User: What surface does this nanobody cover on the LprI-like N-terminal domain of a Sphingomonas lysozyme inhibitor family protein?

Target: MSIIIATLLLTAADPCSGSTTRDVEQCLAVNLARADAVLNRYYTAAVARLTRDQELTALAKLRTSEREWIAYRDTECDAVYENWKGGTIRGAVSLSCRTALTKARTMAIWQNWLTYADTTPPILPKPQGER

Starting nanobody: QVKLEESGGGLVQAGGSLRLSCAASGSISDIDVMGWFRQAPGKEREFVADIVILRSNTYYADSVKGRFTIYRDNYKNTVYLQMNSLKPEDTAVYYCNADDEVRDLDYWGQGTQVTVSS

The predicted pose of the binder on its target:
């Protein structure tokens, strides 16, 4: 009991801390992949809810909205990349742009699809928006 | 709840190889990242490598890059750490870690000893 509790208090070291420039960008790519994985879980839960509730028109529009949002994220962060392409930090700025937009999208999906108007608990916990 | 079981530790001579395994069971569909940490006597636990389960992106500590490879078995909910060109400074207890980022929960194995002799 006590040993398990002590083990659970240990957190993973931040992989981006103290890294070289190349390692910082690789670490930021992993952070983006983590944010993508989390978004996928919230999106999949929203799809499942709308399917279960037989809200097929809303479901179709959510699927279209997600495709358009992906295109928006890619275009927006490509523009940010081109604005910085002469600098050594351009890769990191683009990855941070994508991560921030992905976390914002997760919050929007939760707010719109995974909550209830009454006091019913949300289907998934409120996402951790650290920006 | 997720349970992690490490295996594959042992004694090996410098320059040798070992493969560590971490088998996950329980609520494994909620795990986003699995990885390895290590702790040498008198030192703090340090990151070794991790893998994002959905996308298979991997990341390594500088001290192991090029020598260690993390990968997963798509059929067994198992993550491996292939350790090549082992050095005495790789001697440590190796811990498997799994992270549920949605619920902010970490899971840890009990550790497996790796000892690299000169």
């Amino acid at each position: 009991m006590s040993i398990i509790i002590a083990t659970l208090l240990l957190t993973a070291a931040d992989p981006c801390s103290g890294s070289t420039t190349r390692d910082v960008e690789q670490c930021l790519a992993v952070n983006l992949a983590r944010a993508d994985a989390v978004l996928n879980r919230y999106y999949t839960a929203a799809v499942a809810r709308l399917t279960r509730d037989q809200e097929l028109t809303a479901l179709a529009k959510l699927r279209t909205s997600e495709r358009e949002w992906i295109a928006y994220r890619d275009t927006e962060c490509d523009a940010v990349y081109e604005n910085w392409k002469g600098g050594t930090i351009r890769g990191a700025v683009s990855l941070s742009c994508r991560t921030a937009l992905t976390k914002a999208r997760t919050m929007a999906i939760w707010q719109n699809w995974l909550t209830y108007a009454d006091t019913t608990p949300p289907i998934l916990p409120k996402p951790q928006g650290e920006r | 709840q997720v349970k992690l079981e490490e295996s594959g530790g042992g004694l090996v001579q410098a320059g040798g190889s070992l493969r560590l395994s971490c088998a996950a069971s329980g609520s494994i569909s909620d795990i986003d990242v699995m990885g390895w940490f290590r702790q040498a006597p008198g030192k703090e636990r340090e990151f070794v490598a991790d893998i994002v389960i959905l996308r298979s992106n991997t990341y390594y500590a500088d001290s192991v890059k090029g020598r260690f490879t993390i990968y997963r078995d798509n059929y067994k909910n198992t993550v491996y750490l292939q350790m090549n060109s082992l050095k005495p400074e790789d001697t440590a207890v190796y811990y498997c870690n799994a992270d549920d980022e949605v619920r902010d929960l970490d899971y840890w194995g009990q550790g497996t000893q790796v000892t690299v002799s000169s």

Reply: It covers a helical face running from Asp23 to Tyr42, plus a loop near the target's C-terminus. Numbering is sequential along each chain, not by an antibody scheme. All structures and outcomes here are computed predictions, untested by experiment.

User: How does the binder fare with D32N/T58D/D100R, one mutation in each CDR?

Reply: It underperforms the start in silico, with no reliable pose. Asp32 and Asp100 both form salt bridges with target Arg41, while Thr58 only grazes Val30. Neutralizing one acid and reversing the other plausibly makes Arg41 an unwelcome neighbor.

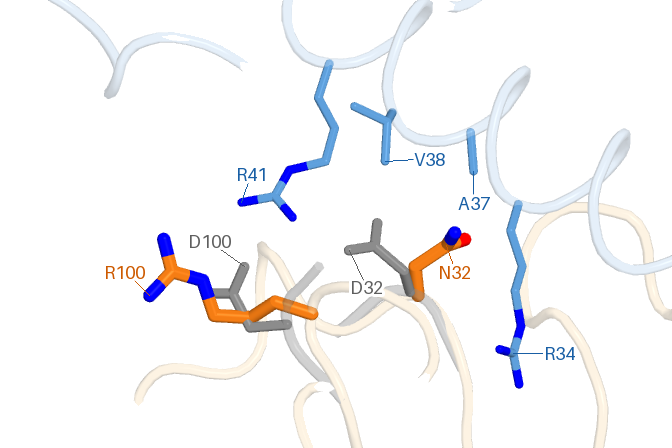
D32N and D100R overlaid on the earlier pose near target Arg41, with old side chains gray, new ones orange and target residues blue. In every panel, a dashed line is a polar contact in that particular model; the text counts only contacts that most of the models share.

User: What about Y59N/E101D, in CDR2 and CDR3?

Reply: This variant also underperforms in silico and cannot be placed confidently. In the start, Tyr59 lies against target Gln26, Cys27 and Val30, and Glu101 pairs with Arg34. Both replacements are shorter, which may cost contact in this setting.

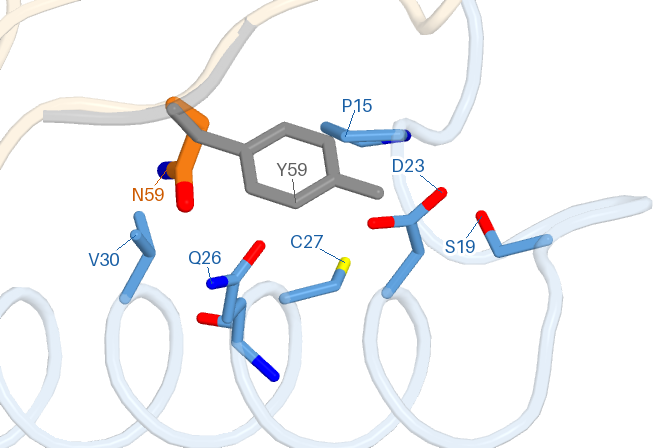
Y59N overlaid on the earlier pose near target Gln26, Cys27 and Val30.

User: And D50L/N57L in CDR2 with R103Y in CDR3?

Reply: It outperforms the start in silico and becomes the incumbent. Position 50 trades a salt bridge with target Arg34 for nonpolar contact with Val30, and Leu57 rests on Ala33 as the asparagine did. Tyr103 packs against target Leu124 and Pro125, replacing an arginine uncomfortably near Arg41. Elsewhere, binder Asp30 gains packing with Arg41 and Arg55 leaves Ala33. Less repulsion and better hydrophobic matching could both contribute.

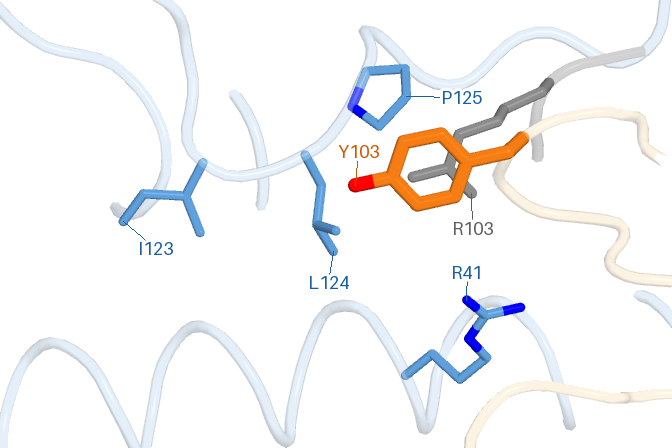
R103Y beside target Arg41, Leu124 and Pro125.

User: Building on that, what does R55L/Y59H/Y103T do?

Reply: It underperforms the incumbent badly in silico, and its pose is uncertain. Arg55 in CDR2 pairs with target Asp36, which leucine cannot do. Histidine shrinks the ring lying on Gln26 and Cys27, and threonine offers Leu124 and Pro125 little surface.

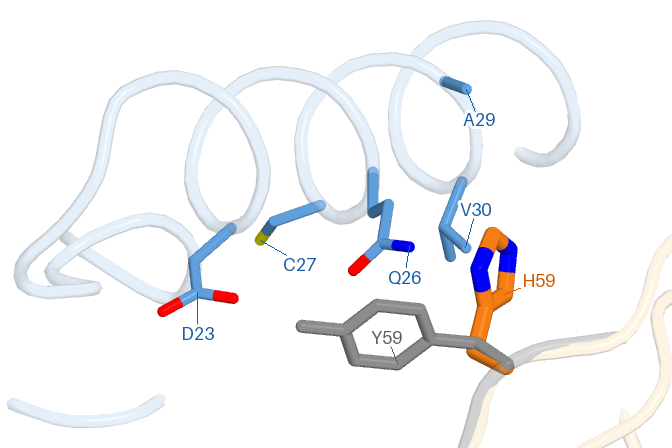
Y59H overlaid on the earlier pose near target Gln26 and Cys27.

User: Suppose the mutations are all to nonpolar residues: V33A/V52I/Y103L?

Reply: In silico, that underperforms by a wide margin, without a dependable pose. CDR1's Val33 touches target Arg34 and CDR2's Val52 touches Ala33. Alanine could leave a gap, isoleucine could crowd the helix, and leucine lacks Tyr103's flat ring.

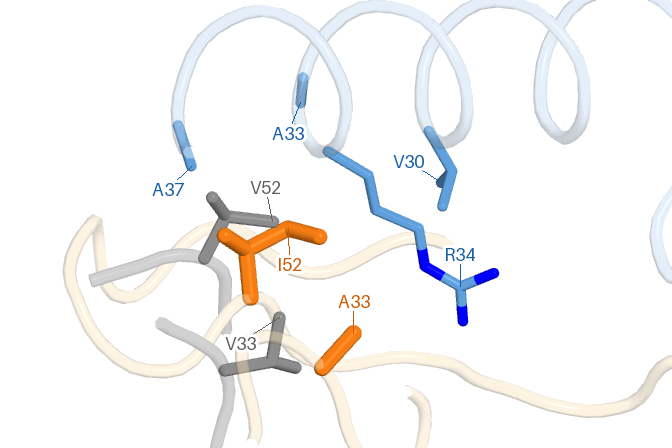
V52I and V33A beside target Ala33 and Arg34.

User: How about R55Y/L57H/Y103N?

Reply: It heavily underperforms in silico, with no settled placement. The charge facing target Asp36 disappears, and more polar residues replace those covering Ala33, Leu124 and Pro125, likely a poor match for those nonpolar side chains.

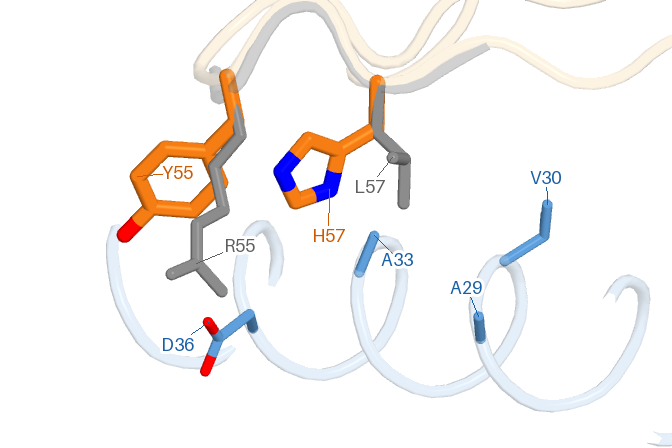
R55Y and L57H overlaid on the earlier pose near target Ala33 and Asp36.

User: What happens with L50I/Y59R/D100M?

Reply: The variant underperforms sharply in silico, and its position is unresolved. Methionine cannot keep Asp100's salt bridge to target Arg41. Isoleucine also reshapes the contact with Val30, and arginine brings charge to uncharged Gln26 and Cys27.

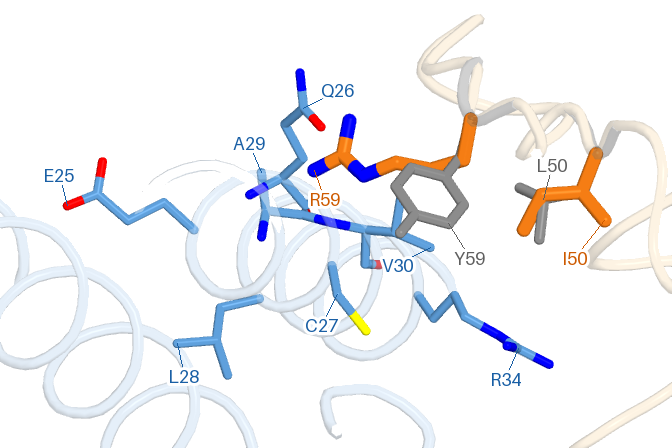
Y59R and L50I overlaid on the earlier pose near target Gln26, Cys27 and Val30.

User: And R55N/V102E/Y103F?

Reply: This one greatly underperforms in silico, leaving no credible pose. CDR3's Val102 nestles among target Arg41, Tyr42 and Pro125, where burying glutamate may be costly. The Asp36 pairing goes too, so the result says little about removing Tyr103's hydroxyl.

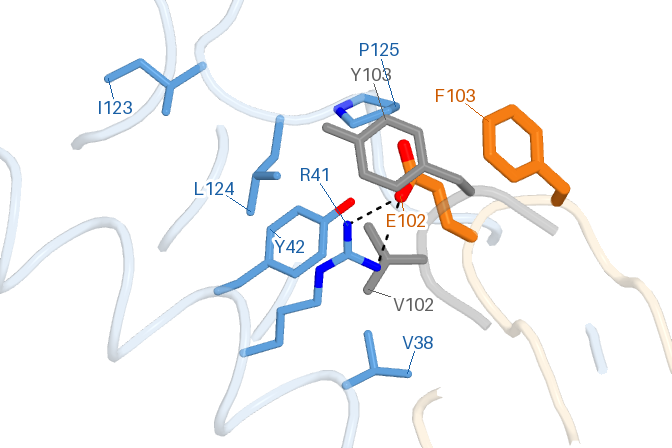
V102E and Y103F beside target Tyr42, Leu124 and Pro125.

User: What do the smaller side chains of D30S/L50A do?

Reply: They make a variant that underperforms severely in silico and docks uncertainly. Asp30 in CDR1 holds target Arg41 through packing, a salt bridge and a backbone hydrogen bond. Serine drops the charge, while alanine probably falls short of target Val30.

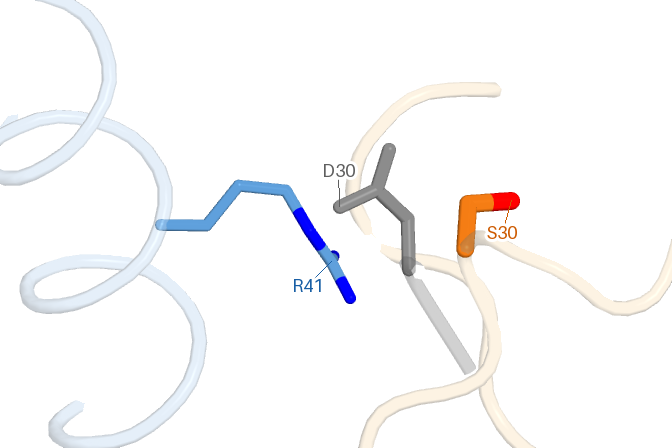
D30S beside target Arg41.

User: How does R55H/E101Q compare?

Reply: It strongly underperforms in silico, with no trustworthy pose. Both replacements can hydrogen bond but are largely neutral, so the salt bridges to target Asp36 and Arg34 are presumably forfeited together.

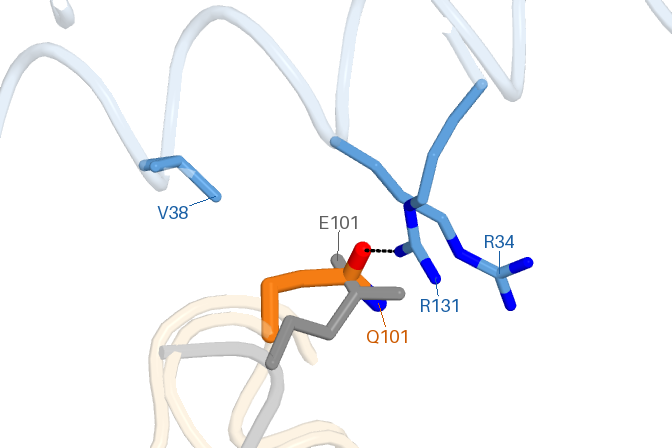
E101Q near target Arg34, Val38 and Arg131.

User: What about D32N/Y103L?

Reply: In silico it underperforms markedly, and the pose is again doubtful. Asparagine keeps Asp32's shape without its charge for target Arg41, and leucine removes the ring on Leu124 and Pro125. Either could be responsible.

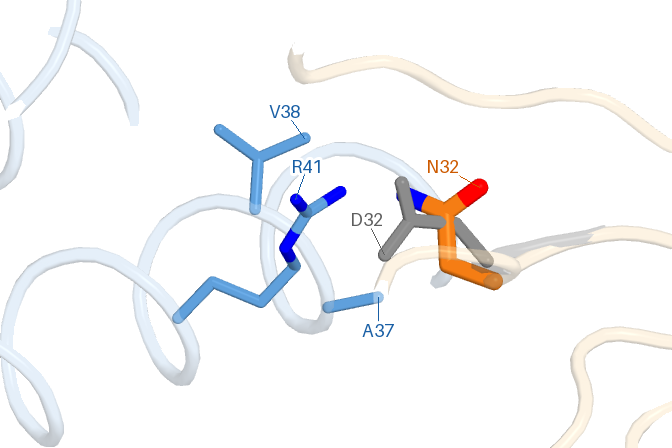
D32N overlaid on the earlier pose near target Arg41.

User: And V33Y/L57A/Y103L?

Reply: It underperforms drastically in silico, with no clear binding mode. Tyrosine may be too bulky where Val33 meets target Arg34, and alanine offers Ala33 less cover. Every Y103L variant so far carries other mutations, so its own effect stays unknown.

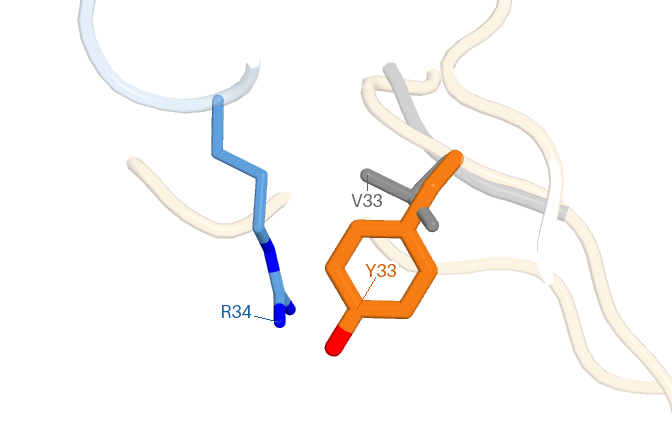
V33Y overlaid on the earlier pose near target Arg34.

User: What comes of L54S/D100E/Y103H?

Reply: The variant underperforms steeply in silico and lacks a firm pose. Serine gives up the bulk that CDR2's Leu54 lays on target Ala37 and Asn40. Glutamate keeps the charge for Arg41 but changes the reach, and histidine gives the target loop a more polar ring.

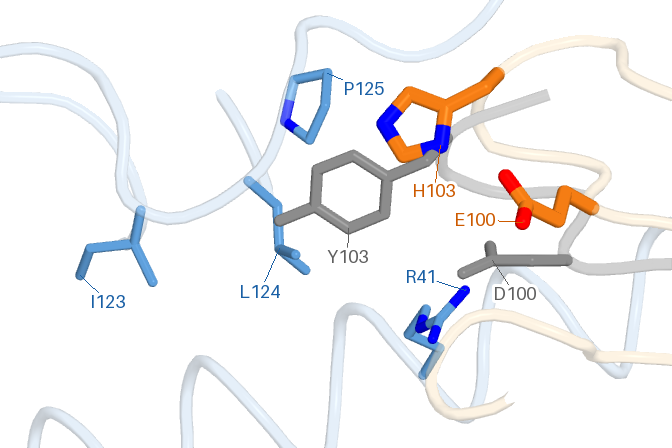
Y103H and D100E beside target Arg41, Leu124 and Pro125.

User: How about V52R with D99S/D104P in CDR3?

Reply: That underperforms by a long way in silico, with no convincing placement. Asp99 and Asp104 pair with target Arg34 and Arg131, and both charges vanish. Arginine also puts a long cation in valine's spot on Ala33, next to Arg34, where crowding and repulsion seem likely.

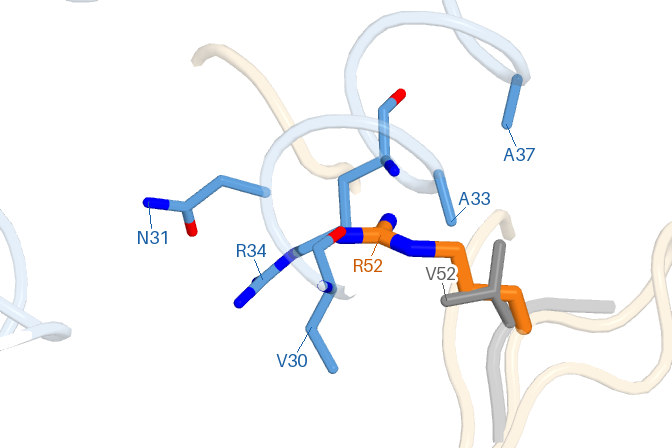
V52R overlaid on the earlier pose near target Ala33 and Arg34.

User: What does D30E/Y59N/E101D give?

Reply: It outperforms the incumbent by a wide margin in silico and takes its place. Glu30 keeps the backbone hydrogen bond and packing with target Arg41, though not the salt bridge. Asn59 only brushes Gln26, Cys27 and Val30, and Asp101 keeps the Arg34 salt bridge with less packing. These thinner contacts don't explain the gain. Y59N/E101D underperformed on the starting design, so its effect seems to depend on D30E, on D50L/N57L/R103Y, or on both.

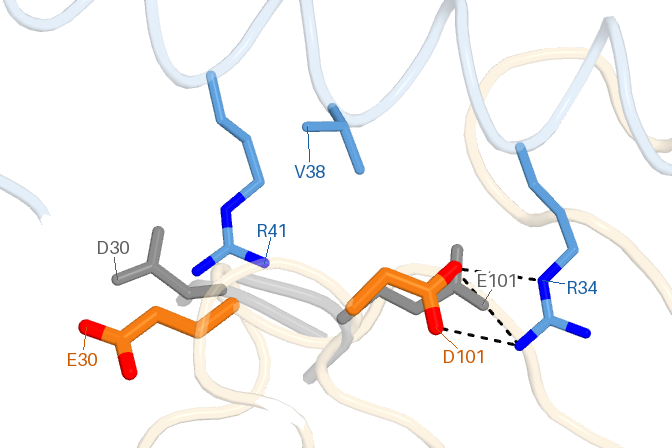
E101D and D30E beside target Arg34 and Arg41.

User: From there, what about V33E/V52M/V102E?

Reply: In silico it underperforms dramatically, and no pose is well supported. These valines fit against target Ala33, Arg34, Val38, Arg41, Tyr42 and Pro125. Despite the nearby arginines, longer or charged side chains probably suit those close packing sites poorly.

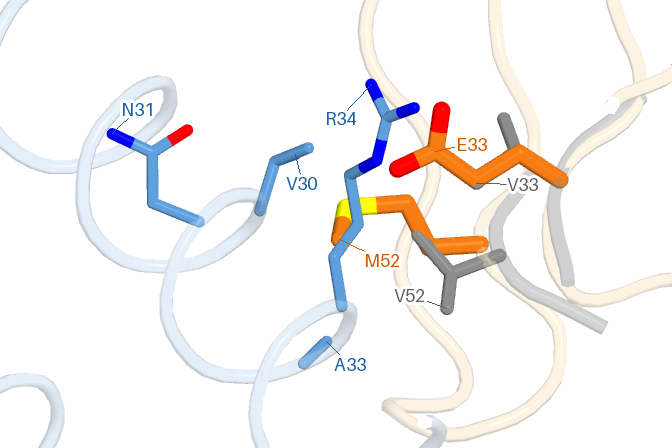
V52M and V33E overlaid on the earlier pose near target Ala33 and Arg34.

User: And S56G/D99V, in CDR2 and CDR3?

Reply: It outperforms the incumbent in silico and is carried forward. Position 56 has no lasting target contact before or after. Val99 gives up the salt bridge and merely skims target Arg34, while binder Arg55 regains Ala33. Glycine may let CDR2 settle, and Asp101 may suffice for Arg34, but neither mutation is tested alone.

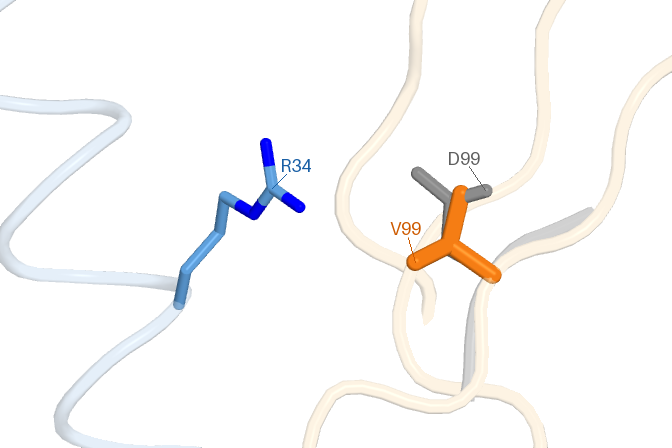
D99V beside target Arg34.

User: Which design is best overall, and what does this target want?

Reply: That last variant, which far outperforms the start in silico and has a confidently predicted interface. It carries D30E/D50L/S56G/N57L/Y59N/D99V/E101D/R103Y.

Final nanobody: QVKLEESGGGLVQAGGSLRLSCAASGSISEIDVMGWFRQAPGKEREFVALIVILRGLTNYADSVKGRFTIYRDNYKNTVYLQMNSLKPEDTAVYYCNAVDDVYDLDYWGQGTQVTVSS

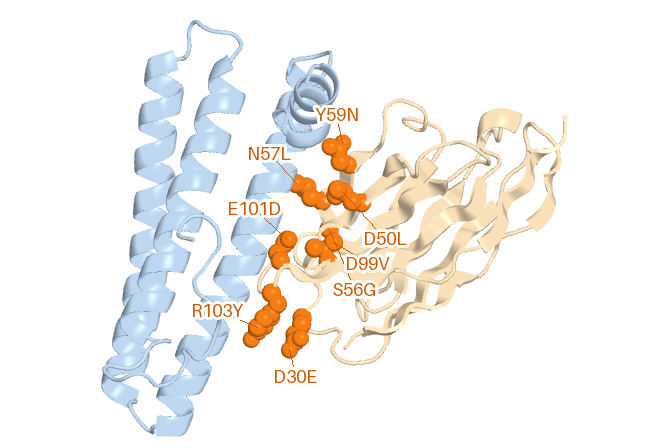
The final complex, with the target pale blue, the binder pale orange and side chains that differ from the start as orange spheres.

The predictions favor acids facing the target's arginines: binder Asp32 and Asp100 at Arg41, Asp101 at Arg34, and Asp104 at Arg131, with Glu30's backbone also holding Arg41. Binder Arg55 and framework Lys65 answer target Asp36 and Asp23.

Between these charges, they favor leucines at binder positions 50, 54 and 57 along the helix, compact valines at 33, 52 and 102, and Tyr103 against target Leu124 and Pro125. Not every salt bridge appears necessary, since those from positions 30, 50 and 99 are lost in improved variants.

They disfavor positive charge near Arg41, charged or bulky replacements for those valines, and smaller or more polar residues at the leucines and Tyr103. Because the mutations all come in groups, these preferences are inferences and may shift with the surrounding sequence.